# Nanobody variants against a phage head-closure protein

The target was a head-closure protein from unclassified Caudoviricetes, possibly a single domain of it.

Target sequence: MGNLYTSSFTVWPAGVTDPNYGDIIYNAPTVFKGLFRQGGNLKLTDPKGQEFLPTSTFWSNLEVIAGELFTPNNGDLILRGDHRSADNPASLGAQQIRGQTIEDNSMFGEPVDYIFGTK

Starting nanobody, numbered sequentially rather than by an antibody scheme: QVQLQESGGGLVQAGGSLRLSCAASGRTSSIRNTGWFRQAPGKEREFVAAVLNRGGGTYNADSVKGRFTISRDNAKNTVSLQMNSLKPEDTAVYYCAAAKGAYITANEQDYWGQGTQVTVSS

Backbone model:
């Protein structure tokens, strides 16, 4: 009833690219309960240490709707909505997670929130 | 935090077969793929094969396609490499490796086993 996360998004753990043939092999995805936002002022840091303003952010306490629980990370593909059956996430516009942070609200009695950003 | 232990190496005649196993323990939930590299004396460590942590997709180096088969047993947290039609040039120390990212280069692997020797005699 009081759950702030009323939407969903899908994450595909980073797969493998064949350097000779360009093929992309995708891991099976997980659908998380969460919230999607465009814009805003939250700066994130990419793996090279550079700050950026993400065009989209995805917020979750990692409650799973479908698939196995895992912690998303930079390089994983992410897309708003439930896409558990998609064959090719890149063709659907899934984008790489380029930065992330954790909002630790435990001192206020609330769960830890994960925030993932795309460029 | 992730430990990898190889087994199954040994001496085999050319044309023979071996099966390597890699047992993973610790916090494996961040791993995106697990695979095998090998290093012959005087050479750099080279990619052999990888299996995705989820969904069972595999990818093999060209030099071993059709001869080596990688597989994963999620219940036992093990990855196996079935090596058939072995050649003397397959002689190397074989290392299990695991990665949090997508790339199959040696410097992108996050965890390594200690290695197991495979020797193929002619």
């Amino acid at each position: 009833m009081g759950n702030l996360y009323t939407s969903s998004f899908t994450v595909w753990p980073a797969g493998v690219t064949d350097p000779n043939y360009g093929d992309i092999i995708y891991n099976a995805p997980t659908v998380f309960k969460g919230l999607f936002r465009q814009g805003g002022n939250l700066k994130l840091t990419d793996p090279k240490g550079q700050e950026f303003l993400p065009t989209s952010t995805f917020w979750s306490n990692l409650e799973v709707i479908a698939g196995e629980l895992f912690t998303p990370n930079n390089g994983d593909l992410i897309l708003r909505g439930d896409h558990r059956s998609a064959d090719n996430p890149a063709s659907l516009g899934a984008q790489q997670i380029r930065g992330q942070t954790i909002e630790d609200n435990s001192m206020f009695g609330e769960p830890v929130d994960y925030i993932f950003g795309t460029k | 935090q992730v430990q990898l232990q190889e087994s199954g190496g040994g001496l085999v005649q050319a044309g023979g077969s071996l099966r390597l196993s890699c047992a993973a323990s610790g916090r494996t939930s961040s791993i995106r793929n697990t695979g095998w590299f090998r290093q012959a004396p005087g050479k750099e460590r080279e990619f052999v094969a990888a299996v995705l942590n989820r969904g069972g997709g595999t990818y093999n180096a060209d030099s071993v396609k059709g001869r080596f088969t990688i597989s994963r047993d999620n219940a036992k947290n093990t990855v196996s490499l079935q090596m058939n039609s072995l050649k003397p040039e397959d002689t190397a120390v074989y290392y299990c490796a695991a990665a949090k990212g997508a790339y199959i280069t040696a410097n992108e692997q996050d965890y390594w086993g200690q290695g197991t020797q495979v020797t193929v005699s002619s």

All structures and binding effects described here were predicted by computation, and none was measured.

## Leu52 to Gln

The first variant changed Leu52 to Gln in the binder's CDR2. The starting design, which served as parent, could not be placed reliably on the target, so Leu52 had no assignable contacts. Against the parent, the change was predicted to leave a poorer binder. The variant's placement was also uncertain, and no contact explained the loss. The starting design was kept.

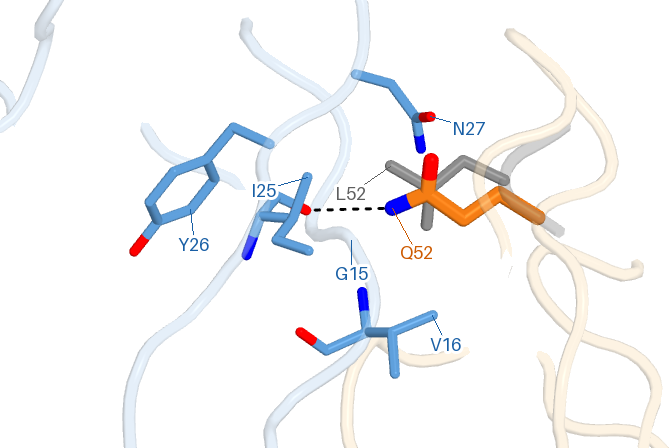
Leu52 to Gln near target Val16, Ile25, Tyr26 and Asn27, with the old side chain in gray, the new one in orange and target residues in blue. Only one of the repeated predictions is pictured each time, with dashes for its possible hydrogen bonds; a bond that most other predictions lack is treated as absent in the text.

## Thr58 to Ser and Tyr59 to Phe

Two CDR2 changes, Thr58 to Ser and Tyr59 to Phe, removed a methyl and a hydroxyl group from binder residues with no established partners. For this variant, binding to the target probably deteriorated. Its position remained unresolved, and the loss could not be assigned to either change. Both were discarded.

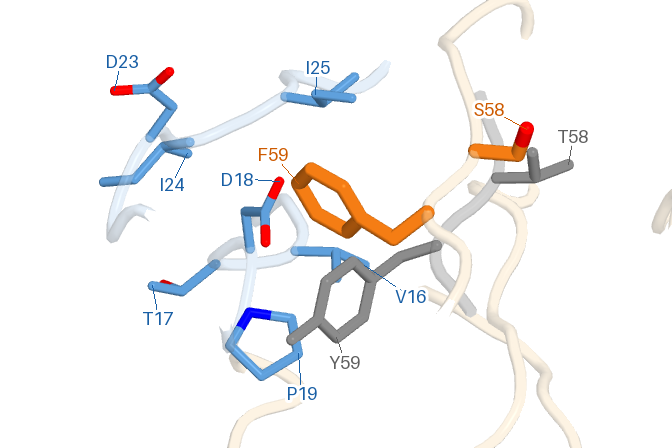
Thr58 to Ser and Tyr59 to Phe, shown with target Val16, Asp18, Ile24 and Ile25.

## Arg32 to Trp and Gly57 to Leu

This variant combined Arg32 to Trp in CDR1 with Gly57 to Leu in CDR2, again at binder positions whose contacts were unknown. The pair seemed to diminish predicted affinity. The added hydrophobic bulk produced no dependable binding mode, leaving the cause unclear, and neither change was kept.

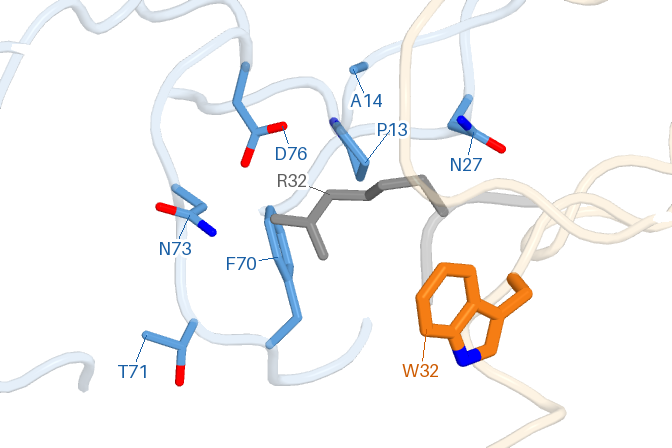
Arg32 to Trp, shown with target Pro13, Ala14, Phe70 and Asp76.

## Leu52 to Pro

Binder Leu52, still without defined contacts, was next changed to Pro. With this change, predicted binding improved. The nanobody now took a definite position, with Pro52 resting against target Val16, Ile25, Tyr26 and Asn27. The compact, nonpolar ring may have fitted this largely hydrophobic patch better than the longer Leu or Gln, and its restricted backbone may have steadied CDR2. This variant became the parent.

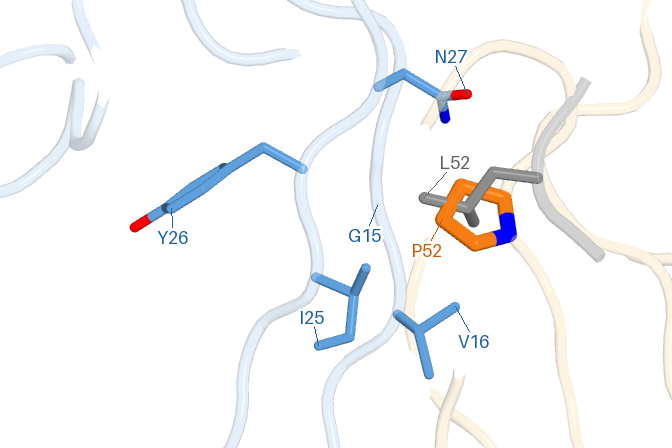
Leu52 to Pro beside target Val16, Ile25, Tyr26 and Asn27.

## Arg32 to Gln

Binder Arg32 was changed to Gln. In the new parent, the arginine lay against target Pro13, Ala14 and Phe70 and formed a salt bridge with Asp76. Its side chain hydrogen-bonded to the backbone of target Thr71, and its own backbone to target Asn27.

Relative to the parent, computed affinity was sharply lowered. The variant no longer had a reliable placement. Gln is polar but shorter and uncharged, so it probably could not replace the link to target Asp76. Arg32 was retained.

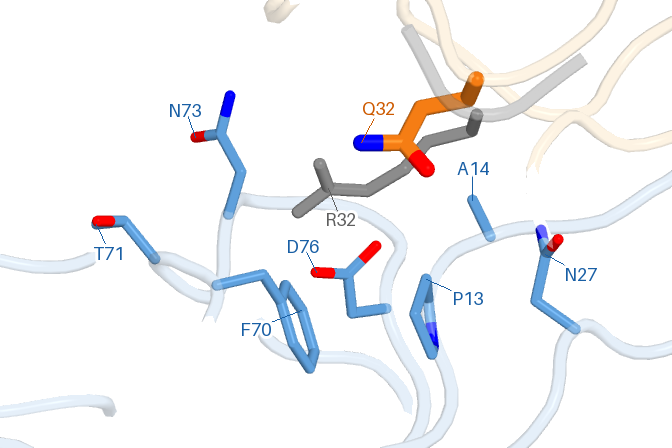
Arg32 to Gln among target Pro13, Ala14, Phe70, Thr71 and Asp76.

## Arg54 to Tyr and Thr58 to Met

Arg54 to Tyr and Thr58 to Met were made together in CDR2. Binder Arg54 had contacted target Pro13, Asn27, Ala28 and Phe70, formed a salt bridge with Glu68, and hydrogen-bonded to Thr30 and the backbones of Ala28 and Glu68. Its main chain also bonded to target Asn27 and Ala28. Binder Thr58 only grazed target Ile25.

The pair severely hurt predicted binding, and the complex became ill-defined. Losing the arginine's charge and hydrogen bonds was the likelier cause, although a contribution from Met58 could not be excluded. The parent was unchanged.

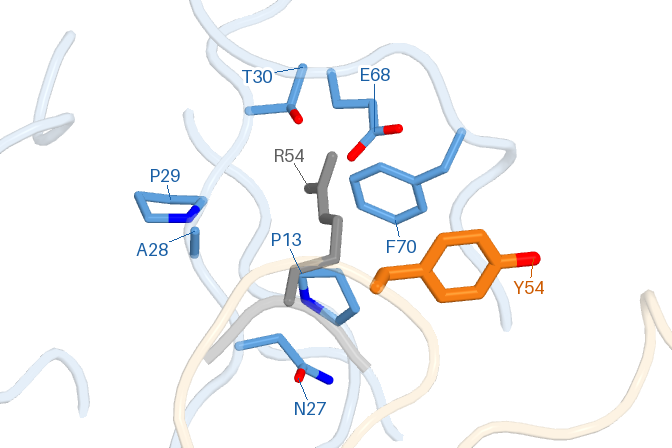
Arg54 to Tyr, shown with target Asn27, Ala28, Thr30, Glu68 and Phe70.

## Pro52 to Arg

Binder Pro52, seated on target Val16, Ile25, Tyr26 and Asn27, was changed to Arg. Against the parent, this was predicted to leave a much poorer binder. No trustworthy binding mode remained. A long, charged side chain probably suited this uncharged patch badly, consistent with the preference for Pro over Leu and Gln. Pro52 stayed.

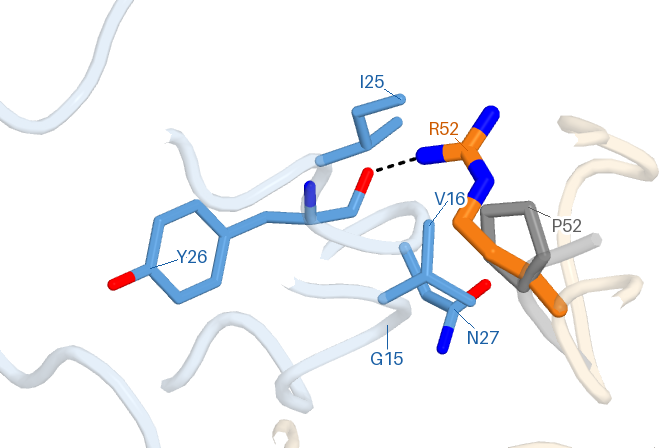
Pro52 to Arg beside target Val16, Ile25, Tyr26 and Asn27.

## Thr58 to Gly

Binder Thr58, in marginal contact with target Ile25, was changed to Gly. For this variant, binding to the target probably improved.

Gly58 stayed just within reach of target Ile25. Elsewhere, binder Arg54 lost its side-chain hydrogen bond to the target Ala28 backbone, and binder Ala102 and Tyr103 lost their respective backbone bond and side-chain contact with target Thr17. The contacts therefore did not explain the gain, though glycine's backbone freedom may have eased the CDR2 conformation. Gly58 was carried forward with Pro52.

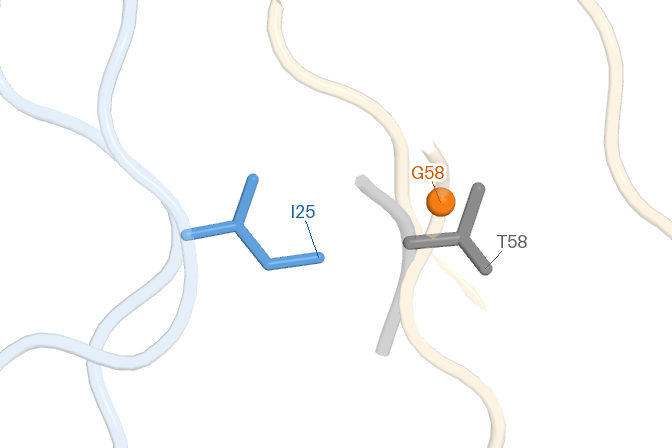
Thr58 to Gly near target Ile25.

## Tyr59 to Asp

In CDR2, binder Tyr59 lay against target Val16 and was changed to Asp. This seemed to diminish predicted affinity greatly, and the nanobody could no longer be positioned with confidence. The short carboxylate offered little nonpolar surface to target Val16 and may have been repelled by the nearby target Asp18. The change was dropped.

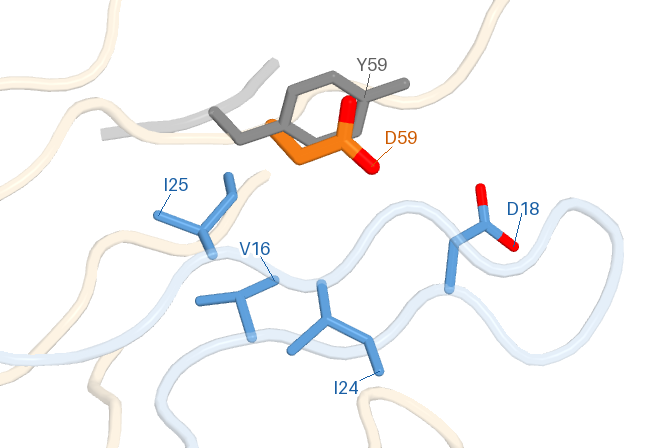
Tyr59 to Asp, shown with target Val16, Asp18, Ile24 and Ile25.

## Arg32 to Met

Binder Arg32 was changed to Met. The arginine still contacted target Pro13, Ala14 and Phe70, hydrogen-bonded with Asn27 and Thr71, and paired with Asp76. With Met in its place, predicted binding weakened drastically, and the binding mode became uncertain.

Met preserves a long, flexible chain but has neither charge nor a side-chain hydrogen-bond donor. Taken with the Gln result, this suggested that the site needed the charged guanidinium group, and that polarity or nonpolar reach alone was insufficient. The parent kept Arg32.

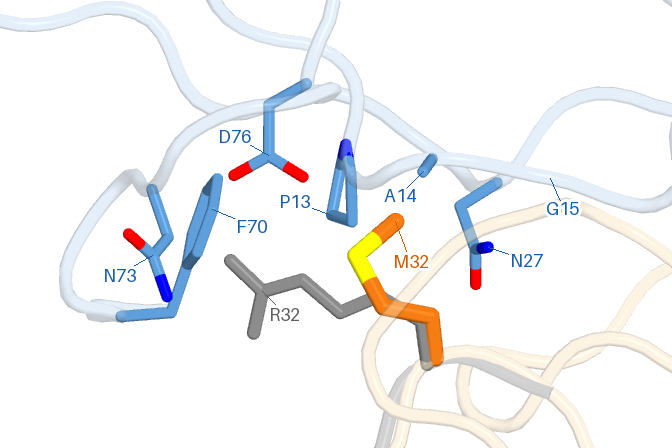
Arg32 to Met, with the variant overlaid on the earlier design's pose near target Pro13, Ala14, Phe70 and Asp76.

## Ala102 to His

In CDR3, binder Ala102 made only light contact with target Ala14, Gly15 and Thr17, and was changed to His. Relative to the parent, computed affinity was lowered by a wide margin. The variant had no dependable position on the target. The imidazole ring was probably too large for a site so close to the target loop, where sparse contact need not have meant spare room. Ala102 was retained.

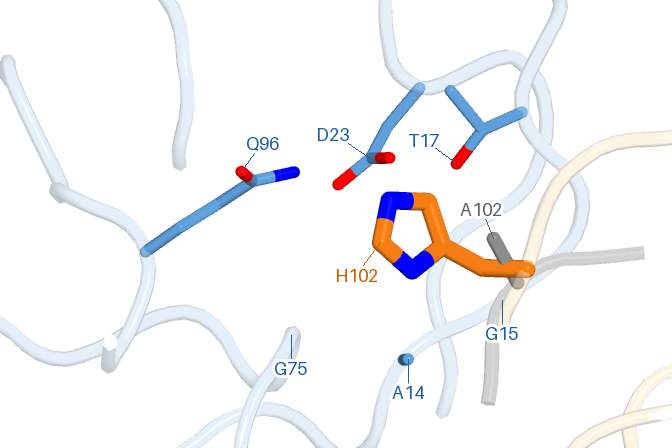
Ala102 to His, shown with target Ala14, Gly15 and Thr17.

## Arg54 to Ile

Binder Arg54 was changed to Ile. In the parent it touched target Pro13, Asn27 and Phe70, hydrogen-bonded with Asn27, Ala28, Thr30 and the Glu68 backbone, and formed the salt bridge with Glu68.

The change badly hurt predicted binding and left the complex unresolved. A short, branched hydrocarbon could presumably replace neither the charge pairing nor the side-chain hydrogen bonds. This variant isolated position 54 and supported the reading of the earlier Tyr-containing pair. Arg54 stayed.

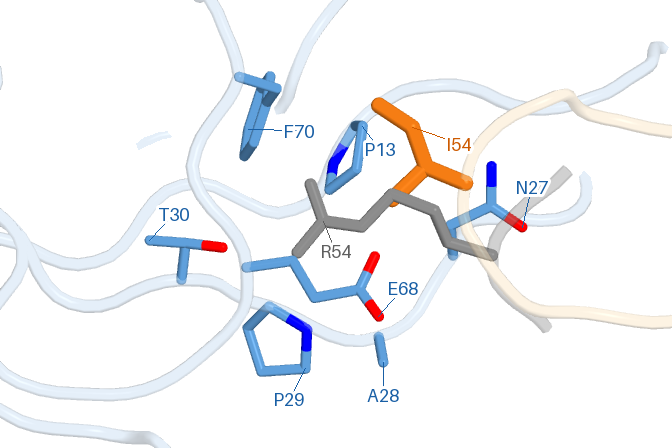
Arg54 to Ile among target Asn27, Ala28, Thr30, Glu68 and Phe70.

## Gly57 to Asn and Tyr59 to Lys

This variant paired Gly57 to Asn with Tyr59 to Lys in CDR2. Binder Gly57 had only brushed target Ile25, while Tyr59 rested on target Val16. Against the parent, the pair was predicted to give a better binder.

Asn57 remained peripheral, still just touching target Ile25. Lys59 kept the contact with target Val16 and also reached Asp18, forming a salt bridge. Elsewhere, binder Arg32 left target Phe70 and gained a hydrogen bond to the Ala14 backbone, while binder Asn33 lost that bond and its contact with target Gly15. Binder Arg54 regained its bond to the target Ala28 backbone, and binder Ala102 settled against target Gly15.

The new salt bridge was a plausible source of the gain and agreed with the poor result for Asp59, but Lys59 was never tested apart from Asn57. Both changes entered the parent.

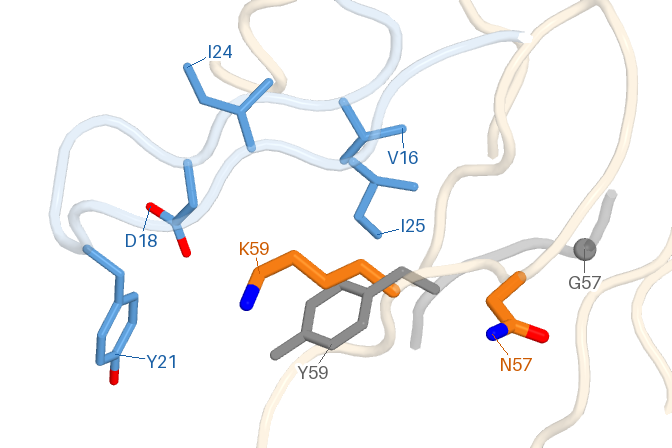
Gly57 to Asn and Tyr59 to Lys, shown with target Val16, Asp18 and Ile25.

## Gly56 to Ala and Glu108 to Asp

Gly56 to Ala in CDR2 was combined with Glu108 to Asp in CDR3. Neither binder residue had a persistent target contact. For this variant, binding probably remained about the same.

The new residues also made no lasting contact, which likely explained the tolerance. Binder Pro52 picked up target Tyr26, and binder Arg54 rearranged its interactions with target Ala28 and Glu68, without evident net benefit. The changes were not adopted.

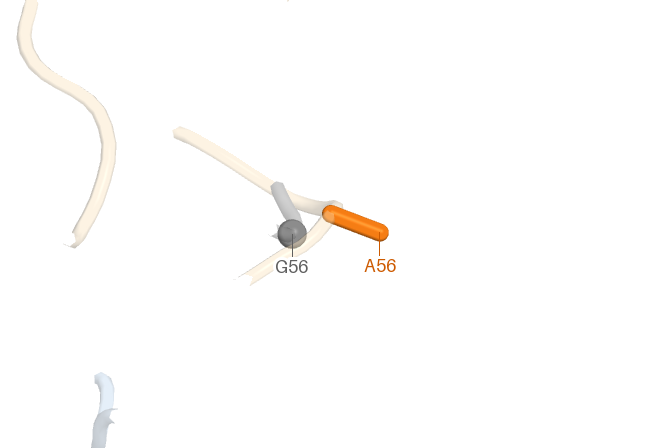
Gly56 to Ala, with no target residue close enough to be drawn.

## Ala102 to Gly and Tyr103 to Trp

Ala102 to Gly and Tyr103 to Trp altered adjacent CDR3 positions. Binder Ala102 had fitted against target Ala14 and Gly15, with a main-chain hydrogen bond to Thr17. Binder Tyr103 had covered target Thr17 and Pro19. Together, the changes seemed to diminish predicted affinity.

Gly102 kept the hydrogen bond but lost the contacts with target Ala14 and Gly15, and Trp103 touched Thr17 but not Pro19. Binder Arg32 gained contact with target Ala14 and Phe70, while the hydrogen bond to the Ala14 backbone passed from it to binder Asn33. A looser CDR3 fit probably caused the decline, though the two changes were not separated. Neither was kept.

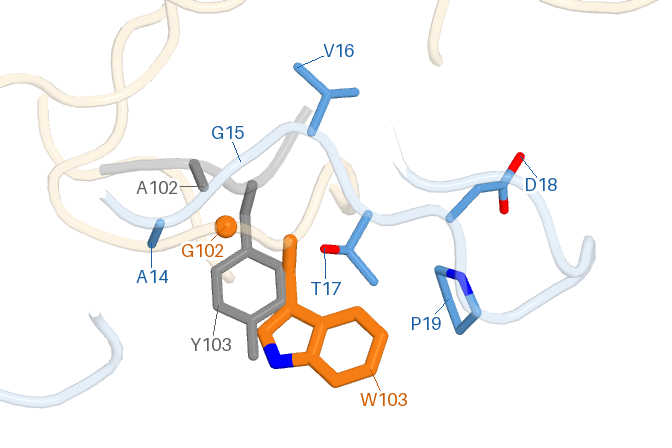
Ala102 to Gly and Tyr103 to Trp along the target loop from Ala14 to Pro19.

## The best design and the target's preferences

The best design carried Leu52 to Pro, Gly57 to Asn, Thr58 to Gly and Tyr59 to Lys, all in CDR2. It was predicted to bind far better than the starting nanobody, although its interface was modelled with only moderate confidence.

Final sequence: QVQLQESGGGLVQAGGSLRLSCAASGRTSSIRNTGWFRQAPGKEREFVAAVPNRGGNGKNADSVKGRFTISRDNAKNTVSLQMNSLKPEDTAVYYCAAAKGAYITANEQDYWGQGTQVTVSS

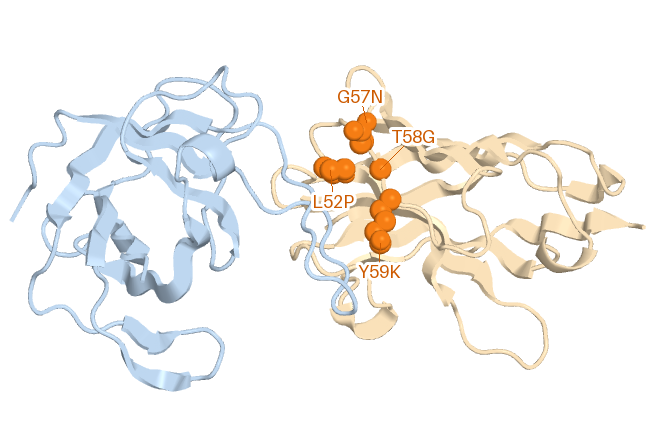
The whole final complex, with the target in pale blue, the binder in pale orange and side chains that differ from the start as orange spheres.

The predictions favored basic binder residues facing the acidic side chains of this mostly loop-built site. Arg32 paired with target Asp76 and bonded to the Ala14 backbone. Arg54 bonded to target Thr30 and the Ala28 and Glu68 backbones, and had formed a salt bridge with Glu68 in earlier parents. Lys59, introduced alongside Asn57, paired with target Asp18. Target Asn27 also hydrogen-bonded to the binder backbone at positions 32, 53 and 54.

Elsewhere, the predictions favored a close fit: compact Pro52 against target Val16, Ile25 and Asn27, small Ala102 against target Ala14 and Gly15, and Gly at peripheral position 58. Binder Ala102 and Ile104 made main-chain bonds with target Thr17, and binder Asn33 bonded to the target Gly15 backbone. Binder Ile104 also lay against target Val16 and Asp18, while binder Tyr103 and Thr105 covered target Pro19.

The predictions disfavored neutral replacements for binder Arg32 or Arg54, longer or charged side chains at 52, an acid at 59, a bulky ring at 102, and the combination of Gly102 with Trp103.